# A nanobody on the helical face of a DUF4440 protein

We begin with a leucine that sits on a helix between two small alanines, with aspartates all around. It belongs to our target, a DUF4440 domain-containing protein from Microbacteriaceae.

Here is the target: MAVLAAGHLRLRRRRAPHGRAAAAAQEDPPVTGEEDAAVVANREDDRWVALLAGDVDRLDDLLHDRLGYGHSSGARDSKADLLAKVDDGSLRYLRVDREVLDTVVVGDTALLVATMSADIELAGRPVALESVTLSVWVREADGWRLLAFQPTPRPPGA

And here is our starting nanobody: EVQLVESGGGLVQAGESLRLSCAASGSIAGYNLLGWYRQPPGKQREGVAAILRRDRLYYAESVKGRFAISKANAKNTVYLQMNSLRPEDTAVYYCKVMDRFNSYWGQGTQVTVSS

Folding the sequences together gives this model.
């Protein structure tokens, strides 16, 4: 179980992790699902690091143009909306602790389910979040991009 | 509170160009997003192009190289130049501005591209 502390991403995995080791190019077919799951897990980590750093350029590269980004309030942002809010600081992630619960890869689509505990600022106001999240990644010609993110809020201490 | 009015839509043939304008009732300086969105028939509204802080530009992949967003602060107006139009660009086009607290939308202008 990997944990990052002190206002940064904390990551925990519920299952025995597939390695984050760089896999050498493999002959066809058979390990692509496990390699895809590892690639998606790495890109999901990169996305959270980019959110914590406010790195709009990296987010632009990781996010799909058709992104629907859900918030615990039920509001949904487009990619452009999310980038603008990160760019202007009206949405800031200050701490994120995550535990990956499941990863499912089917063809060019990957679903990642995780717990999330986060401290954020919304327009300068602090908010604490506890949720189970779904992230949907799709493979495009130039790599995997986040197509959807949806939290489901959880009672505190659940 | 700002009001936004789009103009410049219409019916054109594939390959032609249109220029959309979005006139704001007040200053557009200070907004963190000035953007164009579109709603194709039977689909959800999607982002097309935006100007962020410090004039950072965003374009959806489907319009890169064909569309150009711009603004004239002195005229409180946002523009979308649409070149090499395709039937899939058919949509109602909406102007949006956004600050830290609020979003404001125009009423939309129809663009129809015939094959």
């Amino acid at each position: 179980m990997a944990v990052l502390a002190a206002g940064h991403l904390r990551l925990r995995r519920r299952r025995a992790p597939h390695g984050r080791a760089a896999a050498a190019a493999q002959e066809d077919p058979p390990v692509t699902g496990e390699e895809d799951a590892a690639v998606v897990a790495n890109r999901e980590d990169d996305r959270w690091v980019a959110l914590l750093a406010g790195d709009v350029d990296r987010l632009d590269d990781l996010l799909h143009d058709r992104l629907g980004y859900g918030h615990s309030s039920g509001a949904r942002d487009s990619k452009a909306d999310l980038l603008a809010k990160v760019d202007d600081g009206s949405l800031r992630y200050l701490r994120v602790d995550r535990e990956v619960l499941d990863t499912v890869v089917v063809g060019d689509t990957a679903l990642l389910v995780a717990t999330m505990s986060a401290d954020i600022e919304l327009a300068g106001r602090p908010v604490a979040l506890e949720s189970v999240t779904l992230s949907v990644w799709v493979r495009e010609a130039d790599g995997w991009r986040l197509l959807a993110f949806q939290p489901t809020p959880r009672p505190p201490g659940a | 509170e700002v009001q936004l009015v789009e103009s410049g839509g219409g019916l054109v043939q594939a390959g032609e160009s249109l220029r959309l304008s979005c006139a704001a009732s007040g200053s557009i300086a200070g907004y963190n997003l000035l953007g164009w969105y579109r709603q194709p028939p039977g689909k959800q509204r999607e982002g097309v192009a935006a100007i962020l802080r410090r004039d950072r530009l965003y374009y959806a992949e489907s319009v890169k190289g064909r569309f150009a967003i711009s603004k004239a602060n002195a005229k409180n107006t946002v523009y979308l130049q649409m070149n090499s139009l395709r039937p899939e660009d058919t949509a109602v086009y909406y102007c949006k501005v956004m600050d830290r607290f609020n979003s404001y939308w125009g009423q939309g202008t129809q663009v129809t591209v015939s094959s």

Every structure and outcome is computed, and none is confirmed by experiment. Numbering runs sequentially along each chain, without an antibody scheme. Substitutions are always in the binder, and each design is made from the current lead and compared with it.

## CDR2 and the CDR3 edge

Our first substitution is Tyr58Leu, in CDR2. The tyrosine hydrogen-bonds to target Asp65 and rests against Lys79 and Ala80. The design ranks far better and becomes the current lead. Leu58 touches target Ala80 and Leu83, our opening leucine, while binder Arg53 trades its hydrogen bonds with target Asp87 for a salt bridge to Asp88. Nonpolar contact here may be worth more than the tyrosine's hydrogen bond.

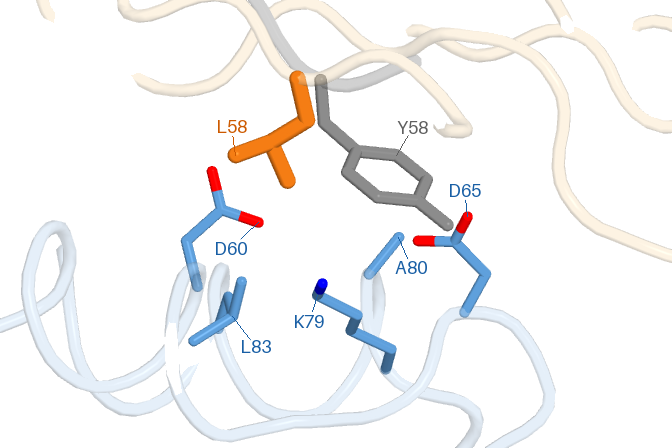
Tyr58Leu, with the old side chain gray, the new one orange, and target residues including Asp65, Ala80 and Leu83 blue. Only one of the repeated predictions is pictured each time, with dashes for its possible hydrogen bonds; only those that persist from model to model count as bonds in the text.

Next we pair Leu52Phe with Arg100Val. Leu52 lies on target Leu83, Ala84 and Asp87, while Arg100, in CDR3, touches target Ser90 and hydrogen-bonds to the backbone of Ala123. This design is predicted to bind better, so we carry both forward. Phe52 keeps the same partners, and Val100 only grazes the target. A larger ring plausibly covers the helix more fully, though this pair cannot separate the two effects.

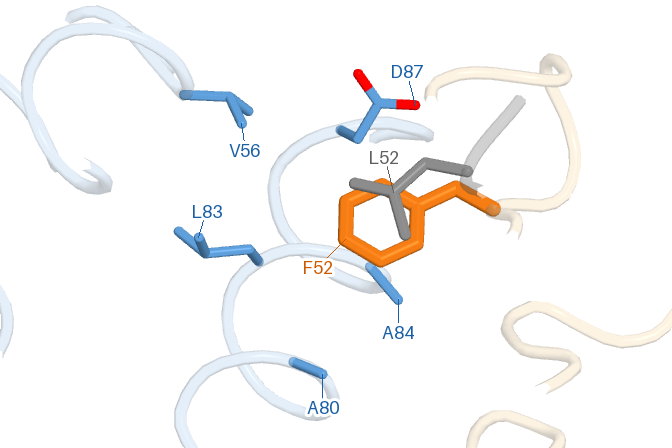
Leu52Phe beside target Leu83, Ala84 and Asp87.

Now take Met98His with Val100Leu. Met98 lies along target Asp81 and Lys85, and Val100 brushes target Lys85, Ser90, Leu122 and Ala123. The result is inferior by the score. Leu100 gains a backbone hydrogen bond to target Lys85, but His98 touches only Asp81, and binder Tyr37 loses its hydrogen bond to that aspartate. Flexible methionine may fit this space more easily than a ring.

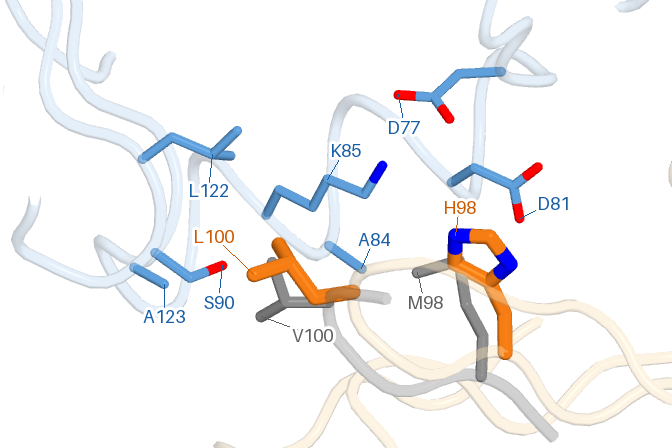
Met98His and Val100Leu near target Asp81, Lys85 and Leu122.

## CDR1 and CDR3

In CDR1 we combine Asn32Arg and Leu33Asn. Asn32 hydrogen-bonds to target Asp88 and Ser90, and Leu33 covers target Ala80 and Ala84. This design ranks far worse. Arg32 forms a salt bridge with target Asp88, and Asn33 hydrogen-bonds to target Asp81 but leaves Ala80. The new polar contacts probably cannot repay the loss of nonpolar cover.

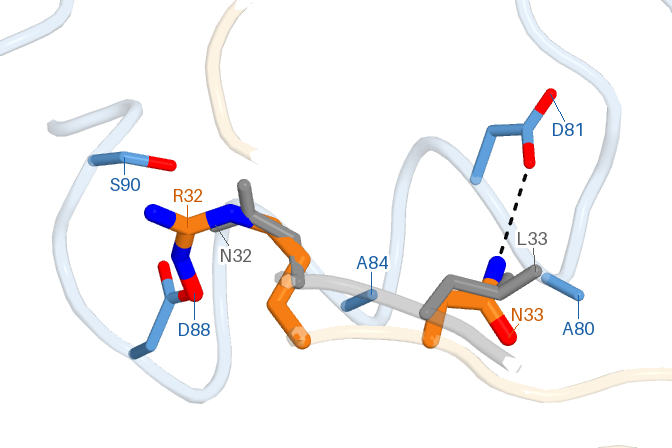
Asn32Arg and Leu33Asn with target Ala80, Asp81, Ala84 and Asp88.

Asp99Glu lengthens a CDR3 side chain that has no lasting contact with the target. It ranks about the same, and we keep the current lead. The glutamate finds no steady partner either, which likely explains the indifference.

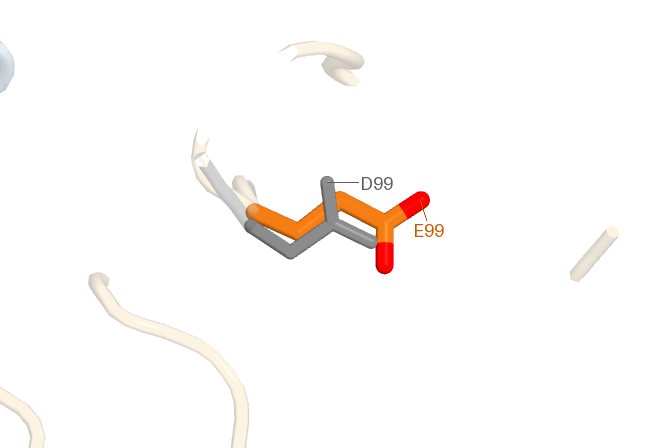
Asp99Glu, with no target residue close enough to be drawn.

## The CDR2 face and the target loop

Back in CDR2, we have Arg53Lys with Leu58Trp. Arg53 makes a salt bridge to target Asp88, and Leu58 touches target Ala80 and Leu83. The design is superior by the score and takes over as the current lead. Lys53 still touches target Asp88, without the salt bridge. Trp58 spans target Lys79, Ala80 and Leu83 and hydrogen-bonds to Asp60. The indole's broad surface and hydrogen-bond donor could explain the gain, although neither substitution is tested alone.

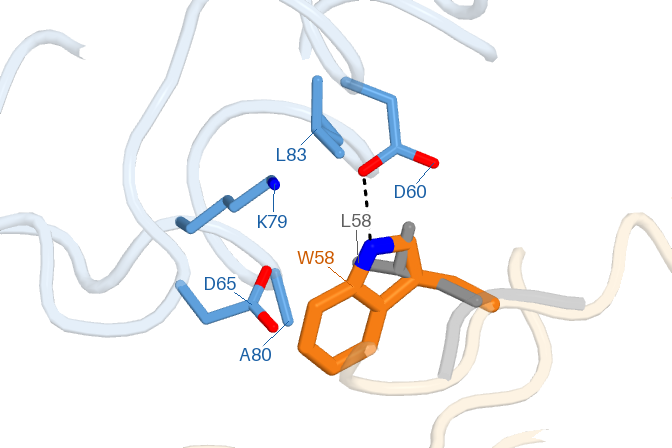
Leu58Trp among target Asp60, Lys79, Ala80 and Leu83.

What about Val100Lys? In the current lead, the valine sits against target Leu122 and Ala123. Predicted binding gets worse. Lys100 touches target Ser90 instead, and binder Asn32 loses its hydrogen bond to that serine. A long, charged side chain seems less suited to this nonpolar edge.

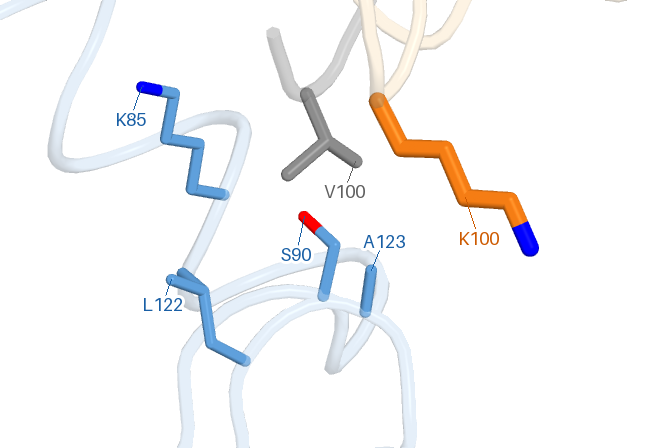
Val100Lys near target Ser90, Leu122 and Ala123.

## The aromatic contacts

Phe52Gln and Phe101Leu change two rings together. Phe52 covers target Leu83, Ala84 and Asp87, and Phe101 meets target Leu122 and Ala123. By the score, this design is far inferior. Gln52 loses target Leu83, and Leu101 makes no steady contact. Either loss of nonpolar packing could be responsible.

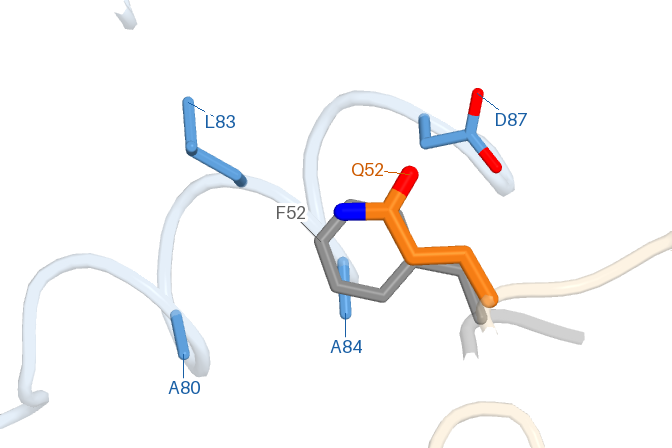
Phe52Gln facing target Leu83, Ala84 and Asp87.

Then comes Phe52Ser with Arg56Ser. Alongside Phe52 on the helix, binder Arg56 leans on target Val56 and forms salt bridges with Asp57 and Asp87. The pair ranks far worse. The prediction cannot place this nanobody reliably, so we have no contacts to interpret. Presumably two serines offer too little surface and charge.

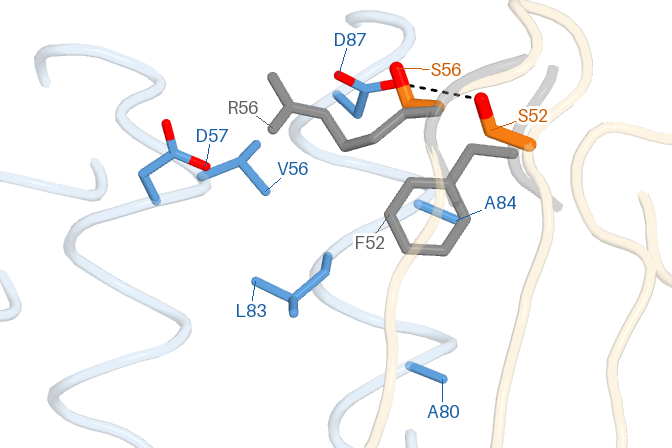
Phe52Ser and Arg56Ser with target Val56, Asp57, Leu83 and Asp87.

Consider Asn32Lys with Trp58Asn. Asn32 hydrogen-bonds to target Asp88 and Ser90, while Trp58 bonds to target Asp60 and covers Lys79, Ala80 and Leu83. This one is predicted to bind far worse. Lys32 keeps the bond to target Ser90 and gains a salt bridge to Asp88. Asn58 retains the bond to target Asp60 but none of the packing, which suggests that a hydrogen bond cannot stand in for the ring.

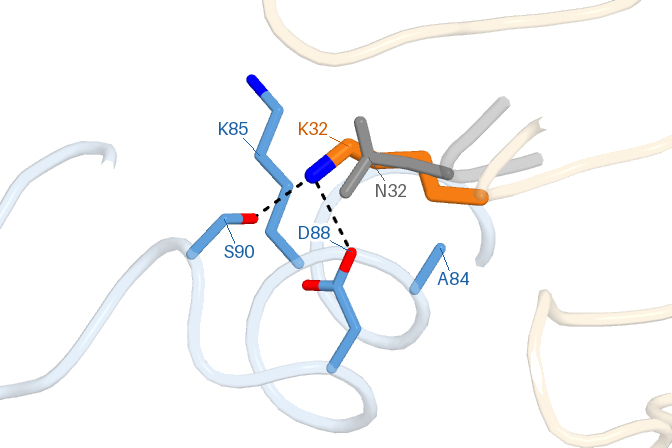
Asn32Lys beside target Ala84, Lys85, Asp88 and Ser90.

Phe52Asn with Trp58Tyr alters both residues that touch target Leu83. The design is far inferior by the score. No trustworthy placement emerges, so contacts cannot tell us why, though reduced nonpolar surface is a reasonable guess.

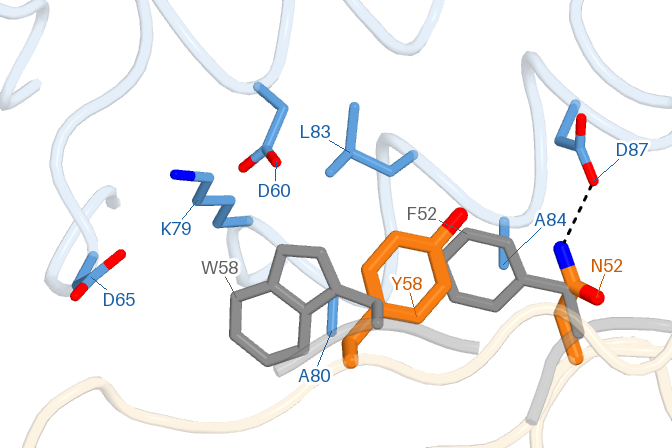
Phe52Asn and Trp58Tyr around target Ala80, Leu83 and Ala84.

## The alanine pair

Now we try Leu33Lys alone, where the leucine covers target Ala80 and Ala84. It ranks far worse. Lys33 touches both alanines and adds a salt bridge to target Asp81, while binder Met98 loses contact with that aspartate. Binder Tyr37 and Lys96 already engage it, so burying another charge may cost more than it returns.

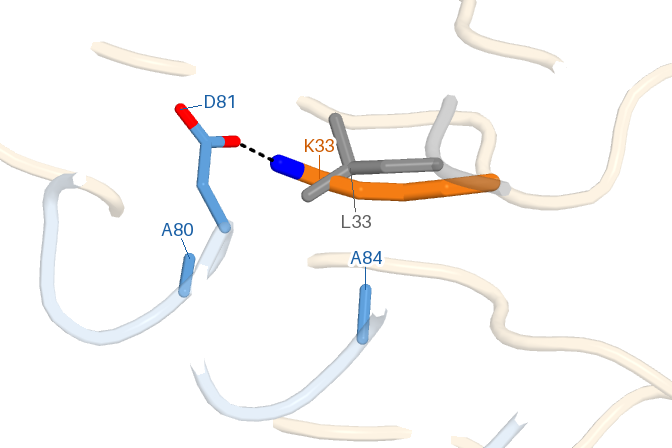
Leu33Lys over target Ala80, Asp81 and Ala84.

Leu33Phe puts a ring in place of the leucine on those same alanines. Predicted binding is far worse. Phe33 holds target Ala84 but loses Ala80, and binder Asn32, Arg56 and Met98 each lose a contact. Shape apparently matters here as well as hydrophobicity.

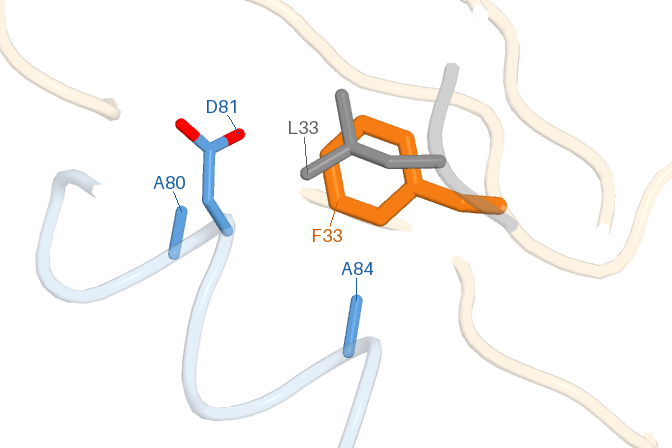
Leu33Phe next to target Ala80, Asp81 and Ala84.

## Around target Leu83 and Asp87

We turn to Phe52Arg with Trp58Tyr. Both original rings touch target Leu83, and Trp58 also hydrogen-bonds to target Asp60. The combination ranks far worse. Arg52 forms a salt bridge with target Asp87 but leaves Leu83. Tyr58 keeps the tryptophan's packing partners and bonds to target Asp65 instead. Charge seems a poor exchange for nonpolar contact at 52, though the tyrosine may share the blame.

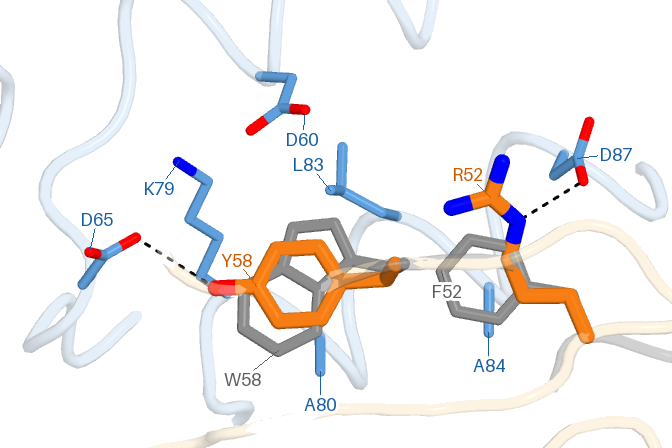
Phe52Arg and Trp58Tyr with target Asp60, Asp65, Leu83 and Asp87.

Phe52Leu restores the starting residue where the ring meets target Leu83, Ala84 and Asp87. It is predicted to bind worse. Leu52 touches all three, but contacts shift elsewhere: binder Arg54 gains a salt bridge to target Asp87, and binder Asn32 loses its bond to target Ser90. This isolates a benefit of phenylalanine, probably from its broader face.

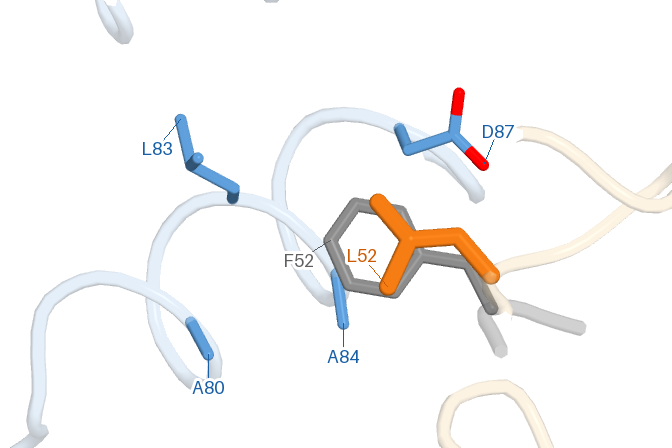
Phe52Leu against target Leu83, Ala84 and Asp87.

## The whole interface

Our best design carries Leu52Phe, Arg53Lys, Tyr58Trp and Arg100Val. It ranks far better than the start, and its interface is predicted with confidence.

Here is its sequence: EVQLVESGGGLVQAGESLRLSCAASGSIAGYNLLGWYRQPPGKQREGVAAIFKRDRLWYAESVKGRFAISKANAKNTVYLQMNSLRPEDTAVYYCKVMDVFNSYWGQGTQVTVSS

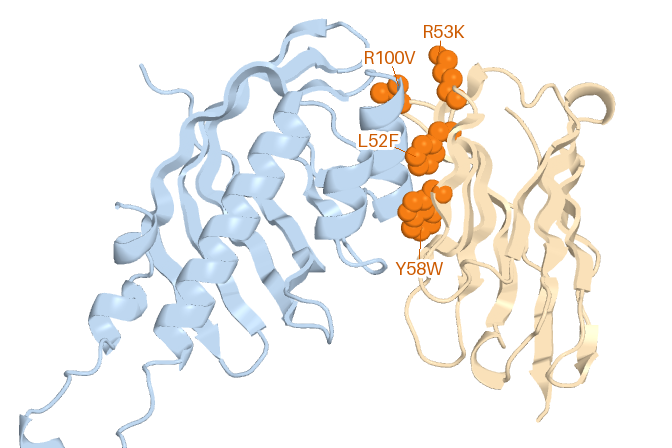
The final complex, with the target pale blue, the binder pale orange, and side chains that differ from the start as orange spheres.

So what does this target want? The predictions favor well-fitted nonpolar cover over its Ala80, Leu83 and Ala84: leucine at binder position 33, phenylalanine at 52, and tryptophan at 58, where leucine also outranks tyrosine. At the edge, they favor designs that keep binder Val100 and Phe101 against target Leu122 and Ala123.

Around that core, the favored design meets the target's aspartates with charges from binder Arg56 and Lys96, hydrogen bonds from Asn32 and Tyr37, and packing from Met98, although none of these is tested alone. The predictions discourage polar or charged residues at 33 and 52, phenylalanine at 33 and lysine at 100. Acidic as this site is, they favor keeping its small nonpolar patch covered over adding another salt bridge.